# Fitting a minibinder to a helix-and-loop surface

The site on 2-oxo-4-hydroxy-4-carboxy-5-ureidoimidazoline decarboxylase posed a mixed chemical problem: a binder had to cover nonpolar side chains while satisfying the backbone groups and charges around them. The structures and binding effects described here were all computed, not measured.

Target sequence: MTRLTLDRVNDLGGEEFVRRFGSLYEHSPWVAEAAEKERPFGSLGEMSAAFSRAVREASPEKQVALVRAHPDLAGKAALAGELTEESAREQSSAGLDRLSPEEFETFTQVNREYREKFDIPMVVAVRDHTKESIIAQAKARLGNTREQELETALGEIDKIARIRLADLVEAGEEK

Starting binder: SNLEEEVEYMMSLYRGISKEELRELLAKNIRTIERNAGKGISPRFAFRLLVIYIALKRSIAQR

The two are predicted to dock like this:
């Protein structure tokens, strides 16, 4: 509803900070725990960078666990309604809640191929994508090495978090 | 769209899924409904959870 100002973000207690921002990174509140220690933030960009840095400096095991916490696009979580409200809204924005059965099968095959190669779910920041552009991105990414694809997935996760953050915090002129 | 149209859409996606797997999906759906009970979720999100619940129940009954 009403977005927080950056000043208010900087004044939150640590526990409330994590409560409000711990879900920016799927099921990974430890990212917010690390990022709050870098307050005060002078801009939304600085705040986003603090979260991203916490992920980049984490162990490979934590990075993979973060990626694996994300649902498949148009997958079993969507079929069960198991998505978070944020994830459901994000997938809906790309039309993934209105796939024909044939289109759904296409996503099922893409998800299977991707997981067979990389052993992680395919993560895409879908806000400005179409279902067609997501499929194209998936096919291109199947050409990456495992190391390249972990980096790509973490970059997409940062984009998702930045989009979610912009819904929660005003882009103020605070510096 | 109306409730029946949304339920029929979801049922079209469940075609070919075994009764056992549908029960697993229903269990996940129910846990998600319970987890969000009383938490002020949007009407659209609540409606979608209901549509999926109904569609799963009907698909299981038809197997």
């Amino acid at each position: 509803m009403t977005r927080l100002t950056l000043d208010r973000v900087n004044d939150l207690g640590g526990e409330e900070f994590v409560r409000r921002f711990g879900s920016l990174y799927e099921h990974s509140p430890w990212v917010a725990e690390a990022a709050e220690k870098e307050r005060p933030f002078g801009s939304l960009g600085e705040m986003s960078a603090a979260f991203s840095r916490a992920v980049r400096e984490a162990s490979p095991e934590k990075q993979v666990a973060l990626v694996r916490a994300h649902p498949d696009l148009a997958g079993k979580a969507a079929l069960a309604g198991e998505l978070t409200e944020e994830s459901a809204r994000e997938q809906s924005s790309a039309g993934l809640d209105r796939l024909s059965p044939e289109e759904f099968e296409t996503f099922t095959q893409v998800n299977r191929e991707y997981r067979e190669k990389f052993d992680i779910p395919m993560v895409v920041a879908v806000r400005d994508h179409t279902k067609e552009s997501i499929i194209a991105q998936a096919k291109a990414r199947l050409g990456n090495t495992r190391e390249q694809e972990l980096e790509t997935a973490l970059g997409e996760i940062d984009k998702i978090a930045r989009i979610r953050l912009a819904d929660l915090v005003e882009a103020g002129e605070e510096k | 769209s109306n409730l029946e149209e949304e339920v029929e859409y979801m049922m079209s996606l469940y075609r070919g899924i075994s009764k056992e797997e549908l029960r697993e999906l229903l269990a996940k759906n129910i846990r998600t409904i319970e987890r969000n009970a009383g938490k002020g979720i949007s009407p659209r999100f609540a409606f979608r959870l209901l549509v999926i619940y109904i569609a799963l129940k009907r698909s299981i009954a038809q197997r």

The binder had three helices and 63 residues; every residue numbered 76 or higher below belongs to the target. Helix 1 lay against target L79 and the D97–L99 loop, helix 2 against L79, A80 and E82, and helix 3 along the stretch from A80 to A88.

## 1. E21->D and K28->F

Were the binder to take on E21->D and K28->F, the predicted result would be a large loss of binding. On helix 2, E21 had formed a salt bridge with target K76, and K28 had rested against A80 and E82. The variant could not be placed reliably, so neither the shorter acid nor the lost positive charge could be singled out.

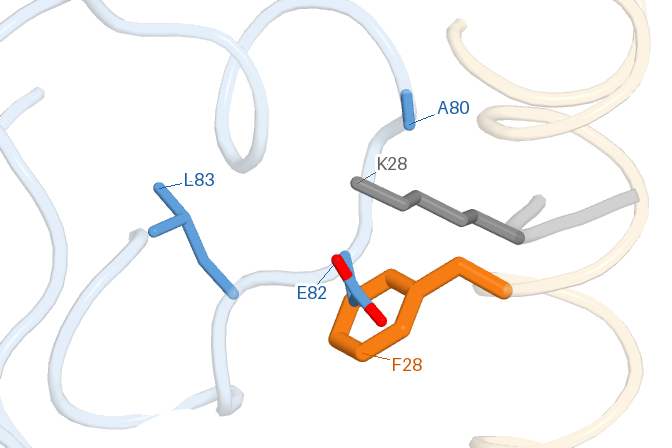
K28->F is overlaid on the earlier pose, with the old side chain gray, the new one orange, and target A80, E82 and L83 blue. Each close-up shows one of several predicted models, with close polar atoms joined by dashes; the text follows the consensus of the predictions, so the two can differ.

## 2. I17->L and F45->Y

One would expect the I17->L, F45->Y variant to bind more tightly than the start. On helix 3, Y45 kept the ring's packing against target T84, E85 and A88 and added a hydrogen bond to the L83 backbone, plausibly through its hydroxyl. Loop residue L17 made no lasting contact, and the E21 salt bridge disappeared. This design became the current lead.

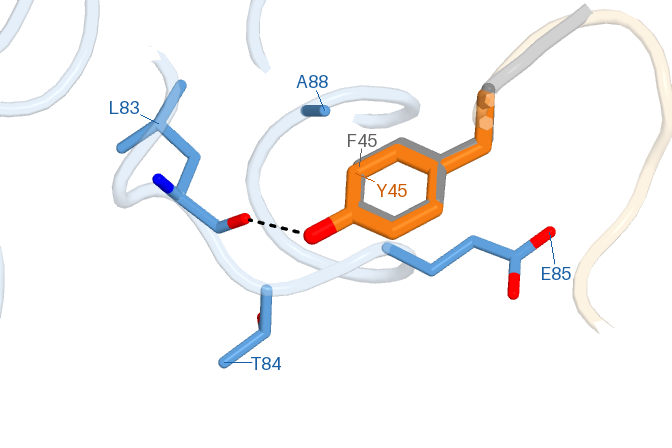
F45->Y is shown with target L83, T84, E85 and A88.

## 3. L13->Y

Versus the current lead, L13->Y was predicted to bind far worse. This helix 1 position still touched target L79 and F104, but traded P101 for a hydrogen bond to the L99 backbone. Binder T32 gained a bond to G81, while N29 lost its bond to A80 and Y9 its packing on L99. The larger ring may have unsettled the surrounding fit.

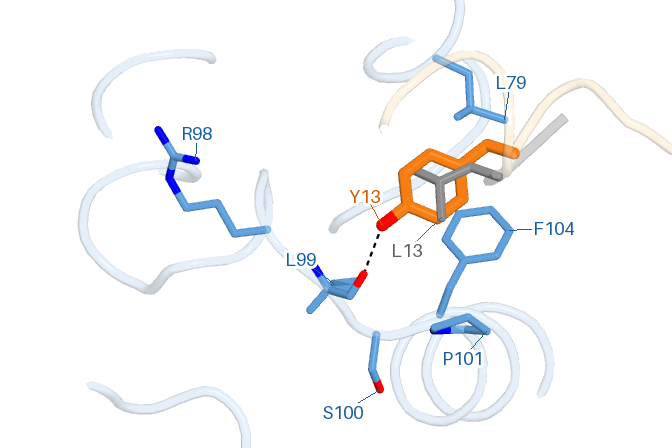
L13->Y is shown with target L79, L99, P101 and F104.

## 4. E6->D, L13->Y and L25->F

Together, E6->D, L13->Y and L25->F made the binder superior to the current lead in modelled binding. Y13 made the same contacts as in design 3, and D6 on helix 1 only grazed target R98. On helix 2, F25 reached K76 as well as L79 and A80. Binder R48 gained a salt bridge with D97, and T32 a bond to the G81 backbone.

Tyrosine's value evidently depended on its companions, perhaps because F25 filled more space around L79. All three mutations were carried forward.

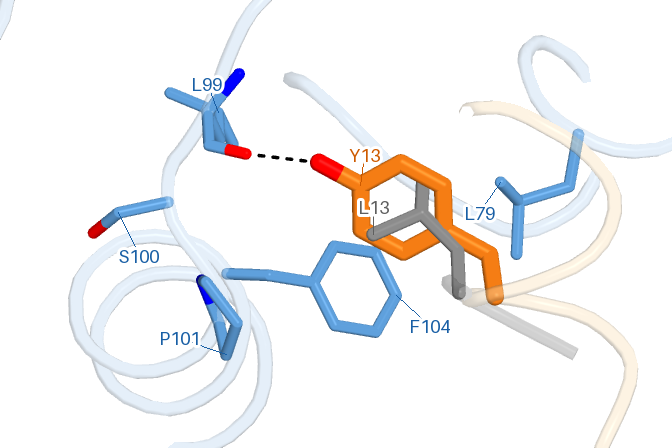
L13->Y appears in this combination beside target L79, L99 and F104.

## 5. F25->Y, N29->V and R48->N

Adopting F25->Y, N29->V and R48->N would be expected to weaken binding sharply. No dependable complex emerged. Binder N29 had shared a backbone-to-backbone hydrogen bond with target A80, which a branched valine might have disturbed. The added hydroxyl at 25 and the removal of D97's partner at 48 were also possible causes.

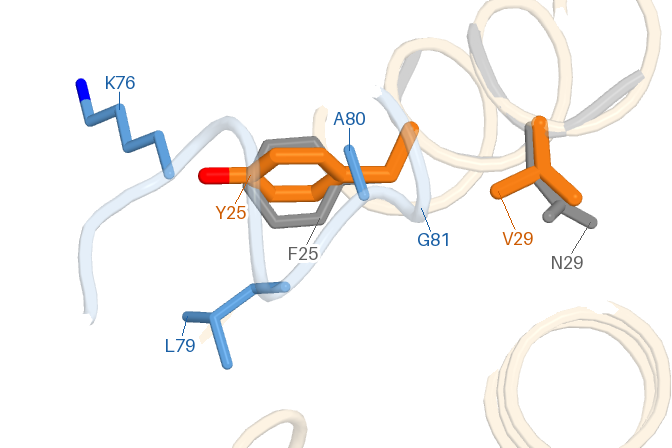
F25->Y and N29->V are overlaid on the earlier pose near target K76, L79, A80 and G81.

## 6. Y14->W, K28->M and T32->H

One would expect the Y14->W, K28->M, T32->H variant to bind much more weakly than the current lead. Binder Y14 and T32 had hydrogen-bonded to the backbone of target L79 and G81, respectively, and K28 had covered A80 and E82. Bulkier rings may not have fitted there, but the variant's placement was too uncertain to tell.

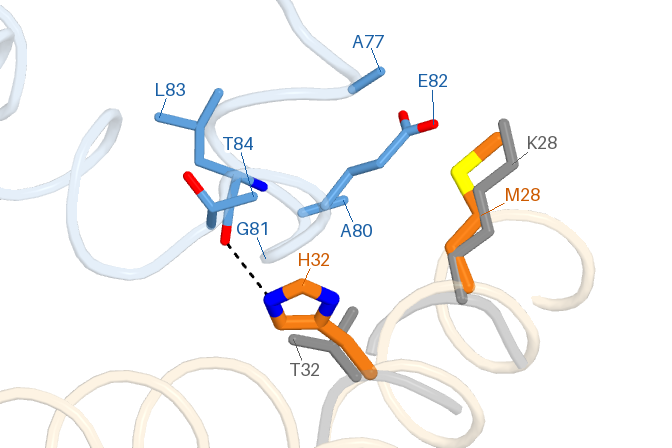
T32->H and K28->M are shown with target A80, G81, E82 and L83.

## 7. I41->Y and I52->V

Against the current lead, I41->Y with I52->V was computed to bind far worse. Loop residue I41 had leaned on target E85, which tyrosine scarcely reached. On helix 3, the smaller V52 still met G81. These modest contact changes did not explain so large a loss.

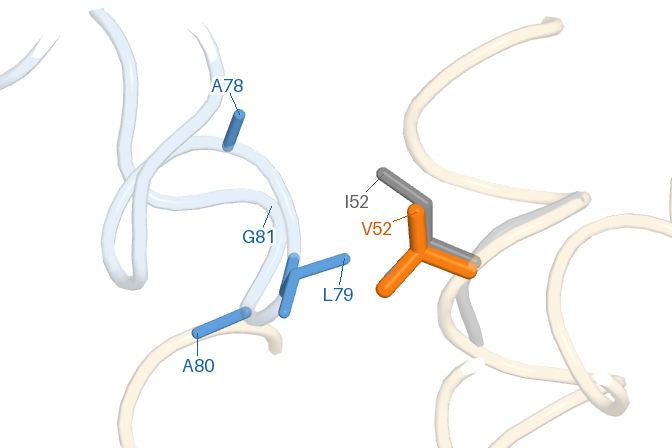
I52->V is shown with target A78 through G81.

## 8. Y9->R

In predicted binding, Y9->R made the binder superior to the current lead. On helix 1, Y9 had spanned target D97, R98 and L99 and bonded to the L99 backbone; R9 touched only R98. Binder Y13 gained packing on L99, while M10 left L79. Removing one ring may have let its neighbour settle, since R9 itself formed no salt bridge. The mutation was kept.

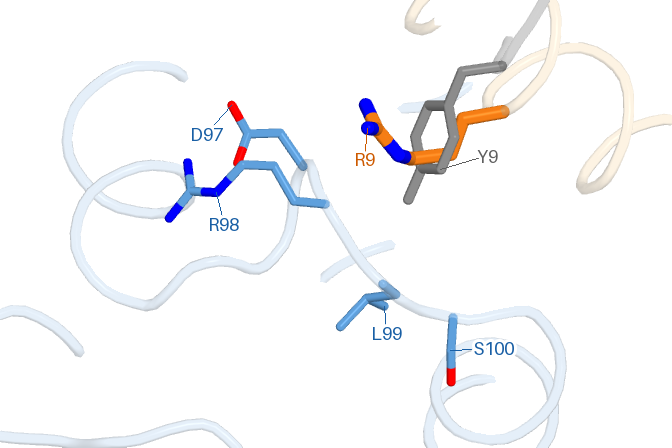
Y9->R is shown with target D97 through S100.

## 9. T32->Y

Were the binder to take on T32->Y, the modelled result would be a large loss of binding. T32 on helix 2 had nestled against target G81 and bonded to its backbone. Tyrosine instead reached E82, L83 and the T84 backbone. Glycine allows a close approach, which a short polar side chain probably used better.

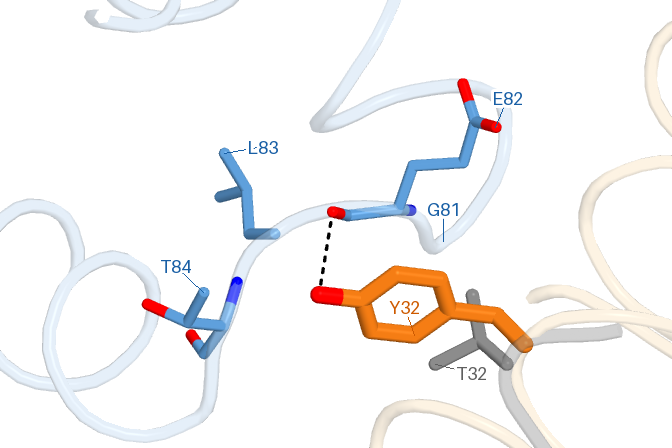
T32->Y is shown with target G81 through T84.

## 10. R44->Y and Y45->R

One would expect the R44->Y, Y45->R variant to bind more weakly than the current lead. On helix 3, Y44 kept a hydrogen bond to target S92, added one to D97 and removed a positive charge near R98. R45 bonded to the G81 and L83 backbones but lost packing on T84, and binder I52 left G81. The extra hydrogen bonds apparently did not repay the lost packing.

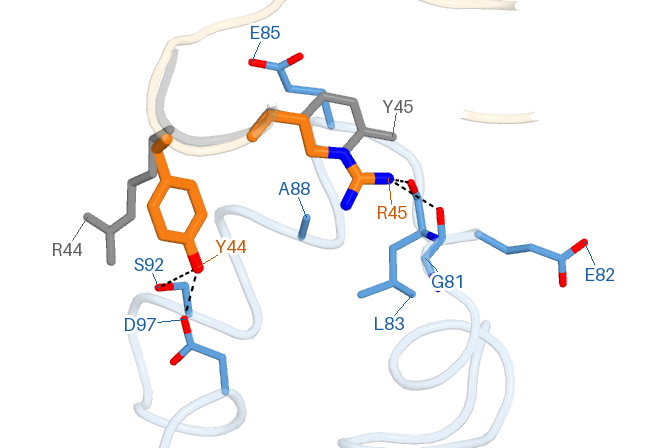
Y45->R and R44->Y are shown with target G81, L83, E85, S92 and D97.

## 11. Y13->Q and L49->F

Versus the current lead, Y13->Q with L49->F was predicted to bind worse. Q13 retained target L79 and F104 but lost both packing and hydrogen bonding with L99. On helix 3, F49 hardly met G81, and binder T32 lost its bond there. Either region could have accounted for the decline.

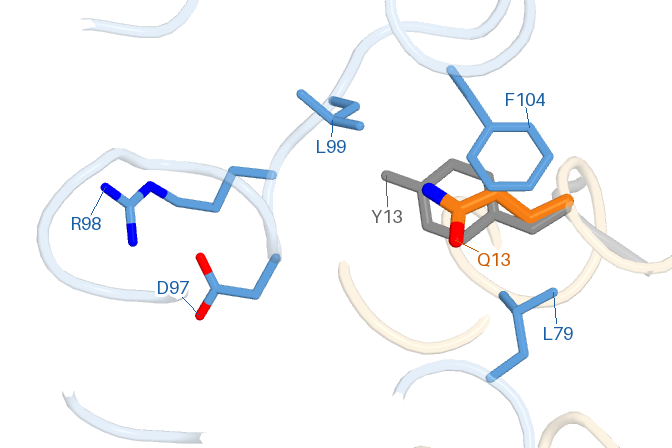
Y13->Q is shown with target L79, L99 and F104.

## 12. K28->N

K28->N left the binder roughly on par with the current lead in computed binding. A hydrogen bond replaced the salt bridge to target E82, and contact with A80 lapsed. A neutral polar partner therefore seemed sufficient, though the lead retained lysine.

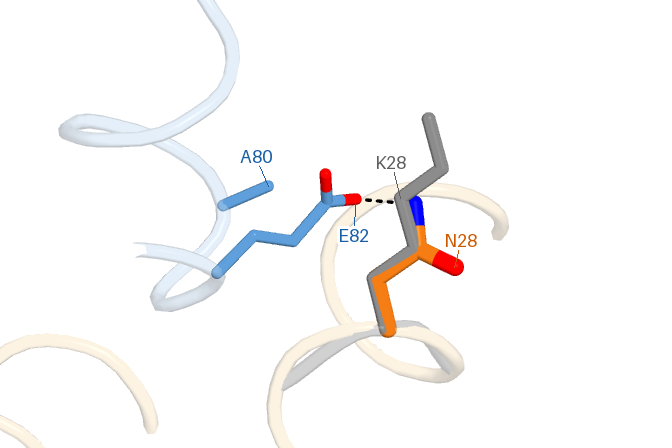
K28->N is shown with target A80 and E82.

## 13. R44->H

Were the binder to take on R44->H, the expected result would be little change in binding. Histidine gave up the hydrogen bond to target S92 but also relieved the like-charge pairing with R98. These effects may have cancelled, or both may have been small. R44 stayed.

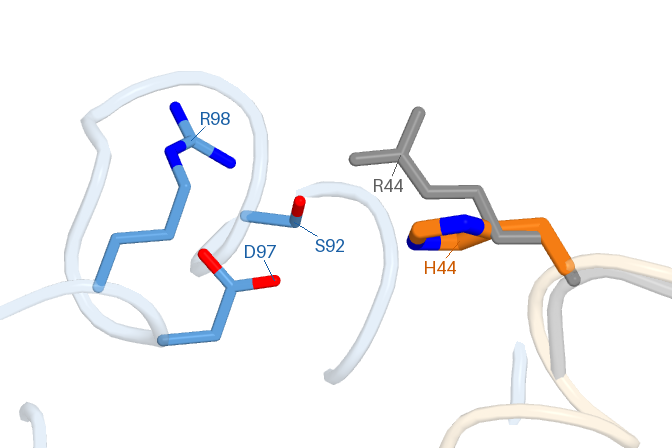
R44->H is shown with target S92, D97 and R98.

## 14. Y14->L and F25->V

One would expect the Y14->L, F25->V variant to bind far more weakly than the current lead. L14 lost the bond to the target L79 backbone and only brushed that residue, while V25 kept A80 alone. Shrinking both rings probably left L79 poorly covered.

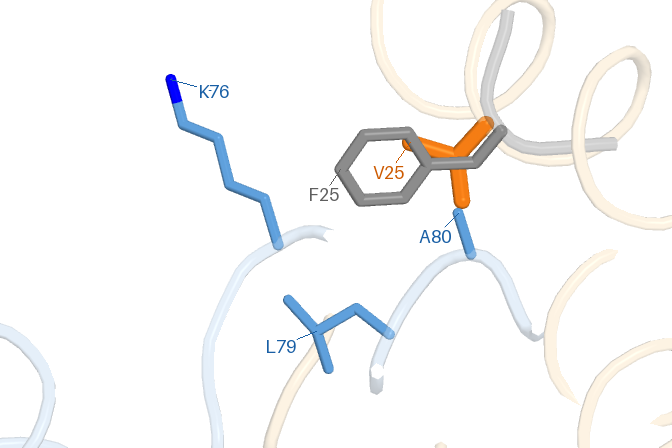
F25->V is shown with target K76, L79 and A80.

## 15. L17->I and Y45->F

Versus the current lead, L17->I with Y45->F was predicted to bind about equally well. This reversed design 2: the bond to target L83 vanished, the ring packing remained, and binder E21 regained K76. The hydroxyl seemed dispensable here, possibly offset by that salt bridge. The lead was unchanged.

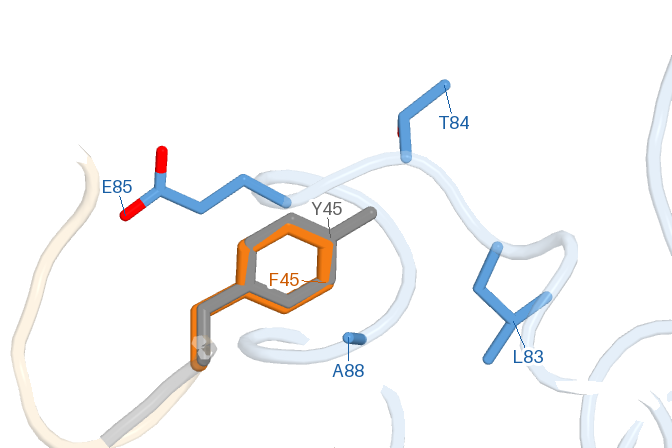
Y45->F is shown with target L83, T84, E85 and A88.

## 16. Y14->A

Y14->A made the binder far inferior to the current lead in modelled binding, and no reliable arrangement was found. Alanine lacked both the ring that had covered target L79 and the hydroxyl available to its backbone. This single mutation pointed to Y14 as an anchor, without separating those roles.

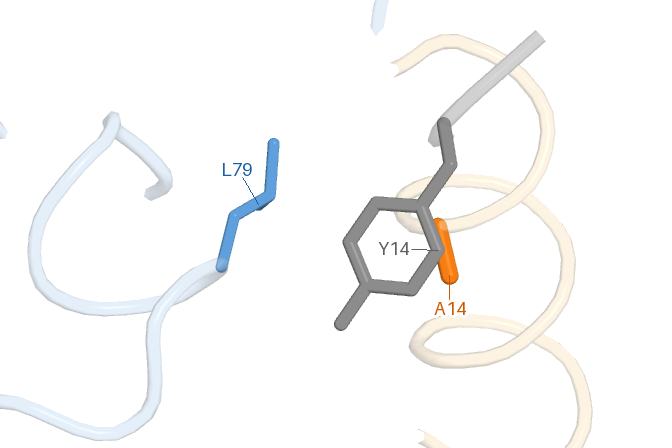
Y14->A is overlaid on the earlier pose beside target L79.

## 17. Y13->Q, F25->L and Y45->F

Taking on Y13->Q, F25->L and Y45->F would bring a large predicted loss of binding. Q13 shifted from target L79 and F104 toward D97 and R98. L25 kept the same partners, while F45 lost L83 and A88. Binder T32 lost its bond to G81 and I52 moved to A80, suggesting that the whole interface had slipped.

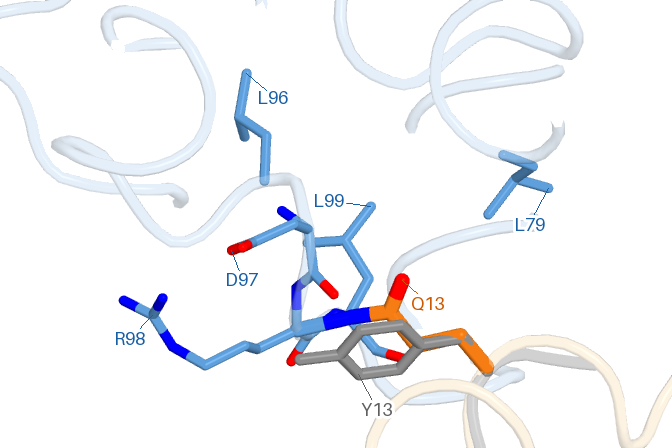
Y13->Q is shown near target L79 and D97 through L99, with the old binder overlaid on the new pose.

## 18. Y45->R

One would expect the Y45->R variant to bind more weakly than the current lead. Arginine bonded to the target L83 and T84 backbones but packed only against E85, and binder S42 lost its backbone bond to E85. As in design 10, a flat ring seemed to suit this patch better than a flexible cation.

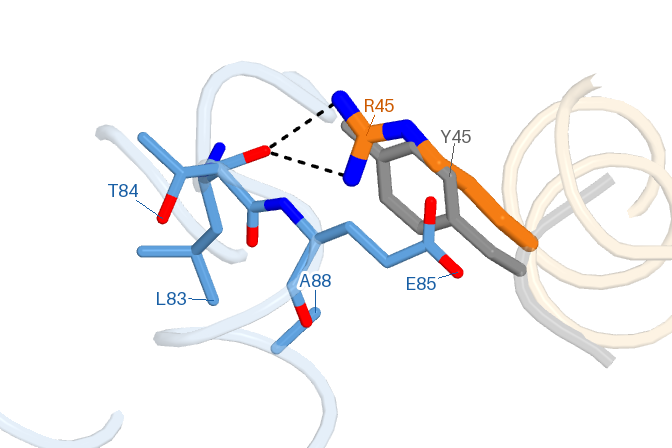
Y45->R is shown with target L83, T84, E85 and A88.

## What the target wants

Design 8 was the best overall, with predicted binding far better than the start. It carried E6->D, Y9->R, L13->Y, I17->L, L25->F and F45->Y.

Final binder: SNLEEDVERMMSYYRGLSKEELREFLAKNIRTIERNAGKGISPRYAFRLLVIYIALKRSIAQR

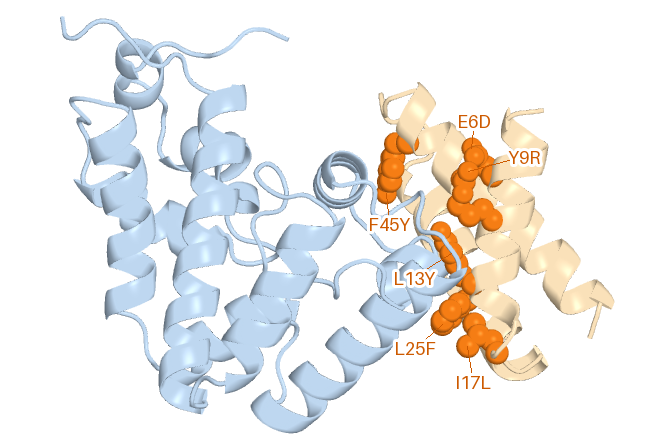
The final complex is shown with the target pale blue, the binder pale orange and the mutated side chains as orange spheres.

The predictions favored an aromatic cluster around target L79, built from binder Y13, Y14 and F25. Y14 had the clearest individual support. Y13 was harmful alone and succeeded only after D6 and F25 joined it, and in that setting arginine was preferred to tyrosine at 9.

They also favored a close fit to the target backbone at A80 and G81, supplied by binder N29, a small polar T32, and aliphatic L49 and I52, although only position 32 was tested alone. Position 45 suited tyrosine or phenylalanine over target T84, E85 and A88, with binder S42 bonding to E85 nearby. Positive charge appeared optional at 28 and 44, where asparagine and histidine, respectively, were tolerated.

The predictions argued against shrinking Y14, placing a large ring at 32, or trading the ring at 45 for arginine, even when that added hydrogen bonds.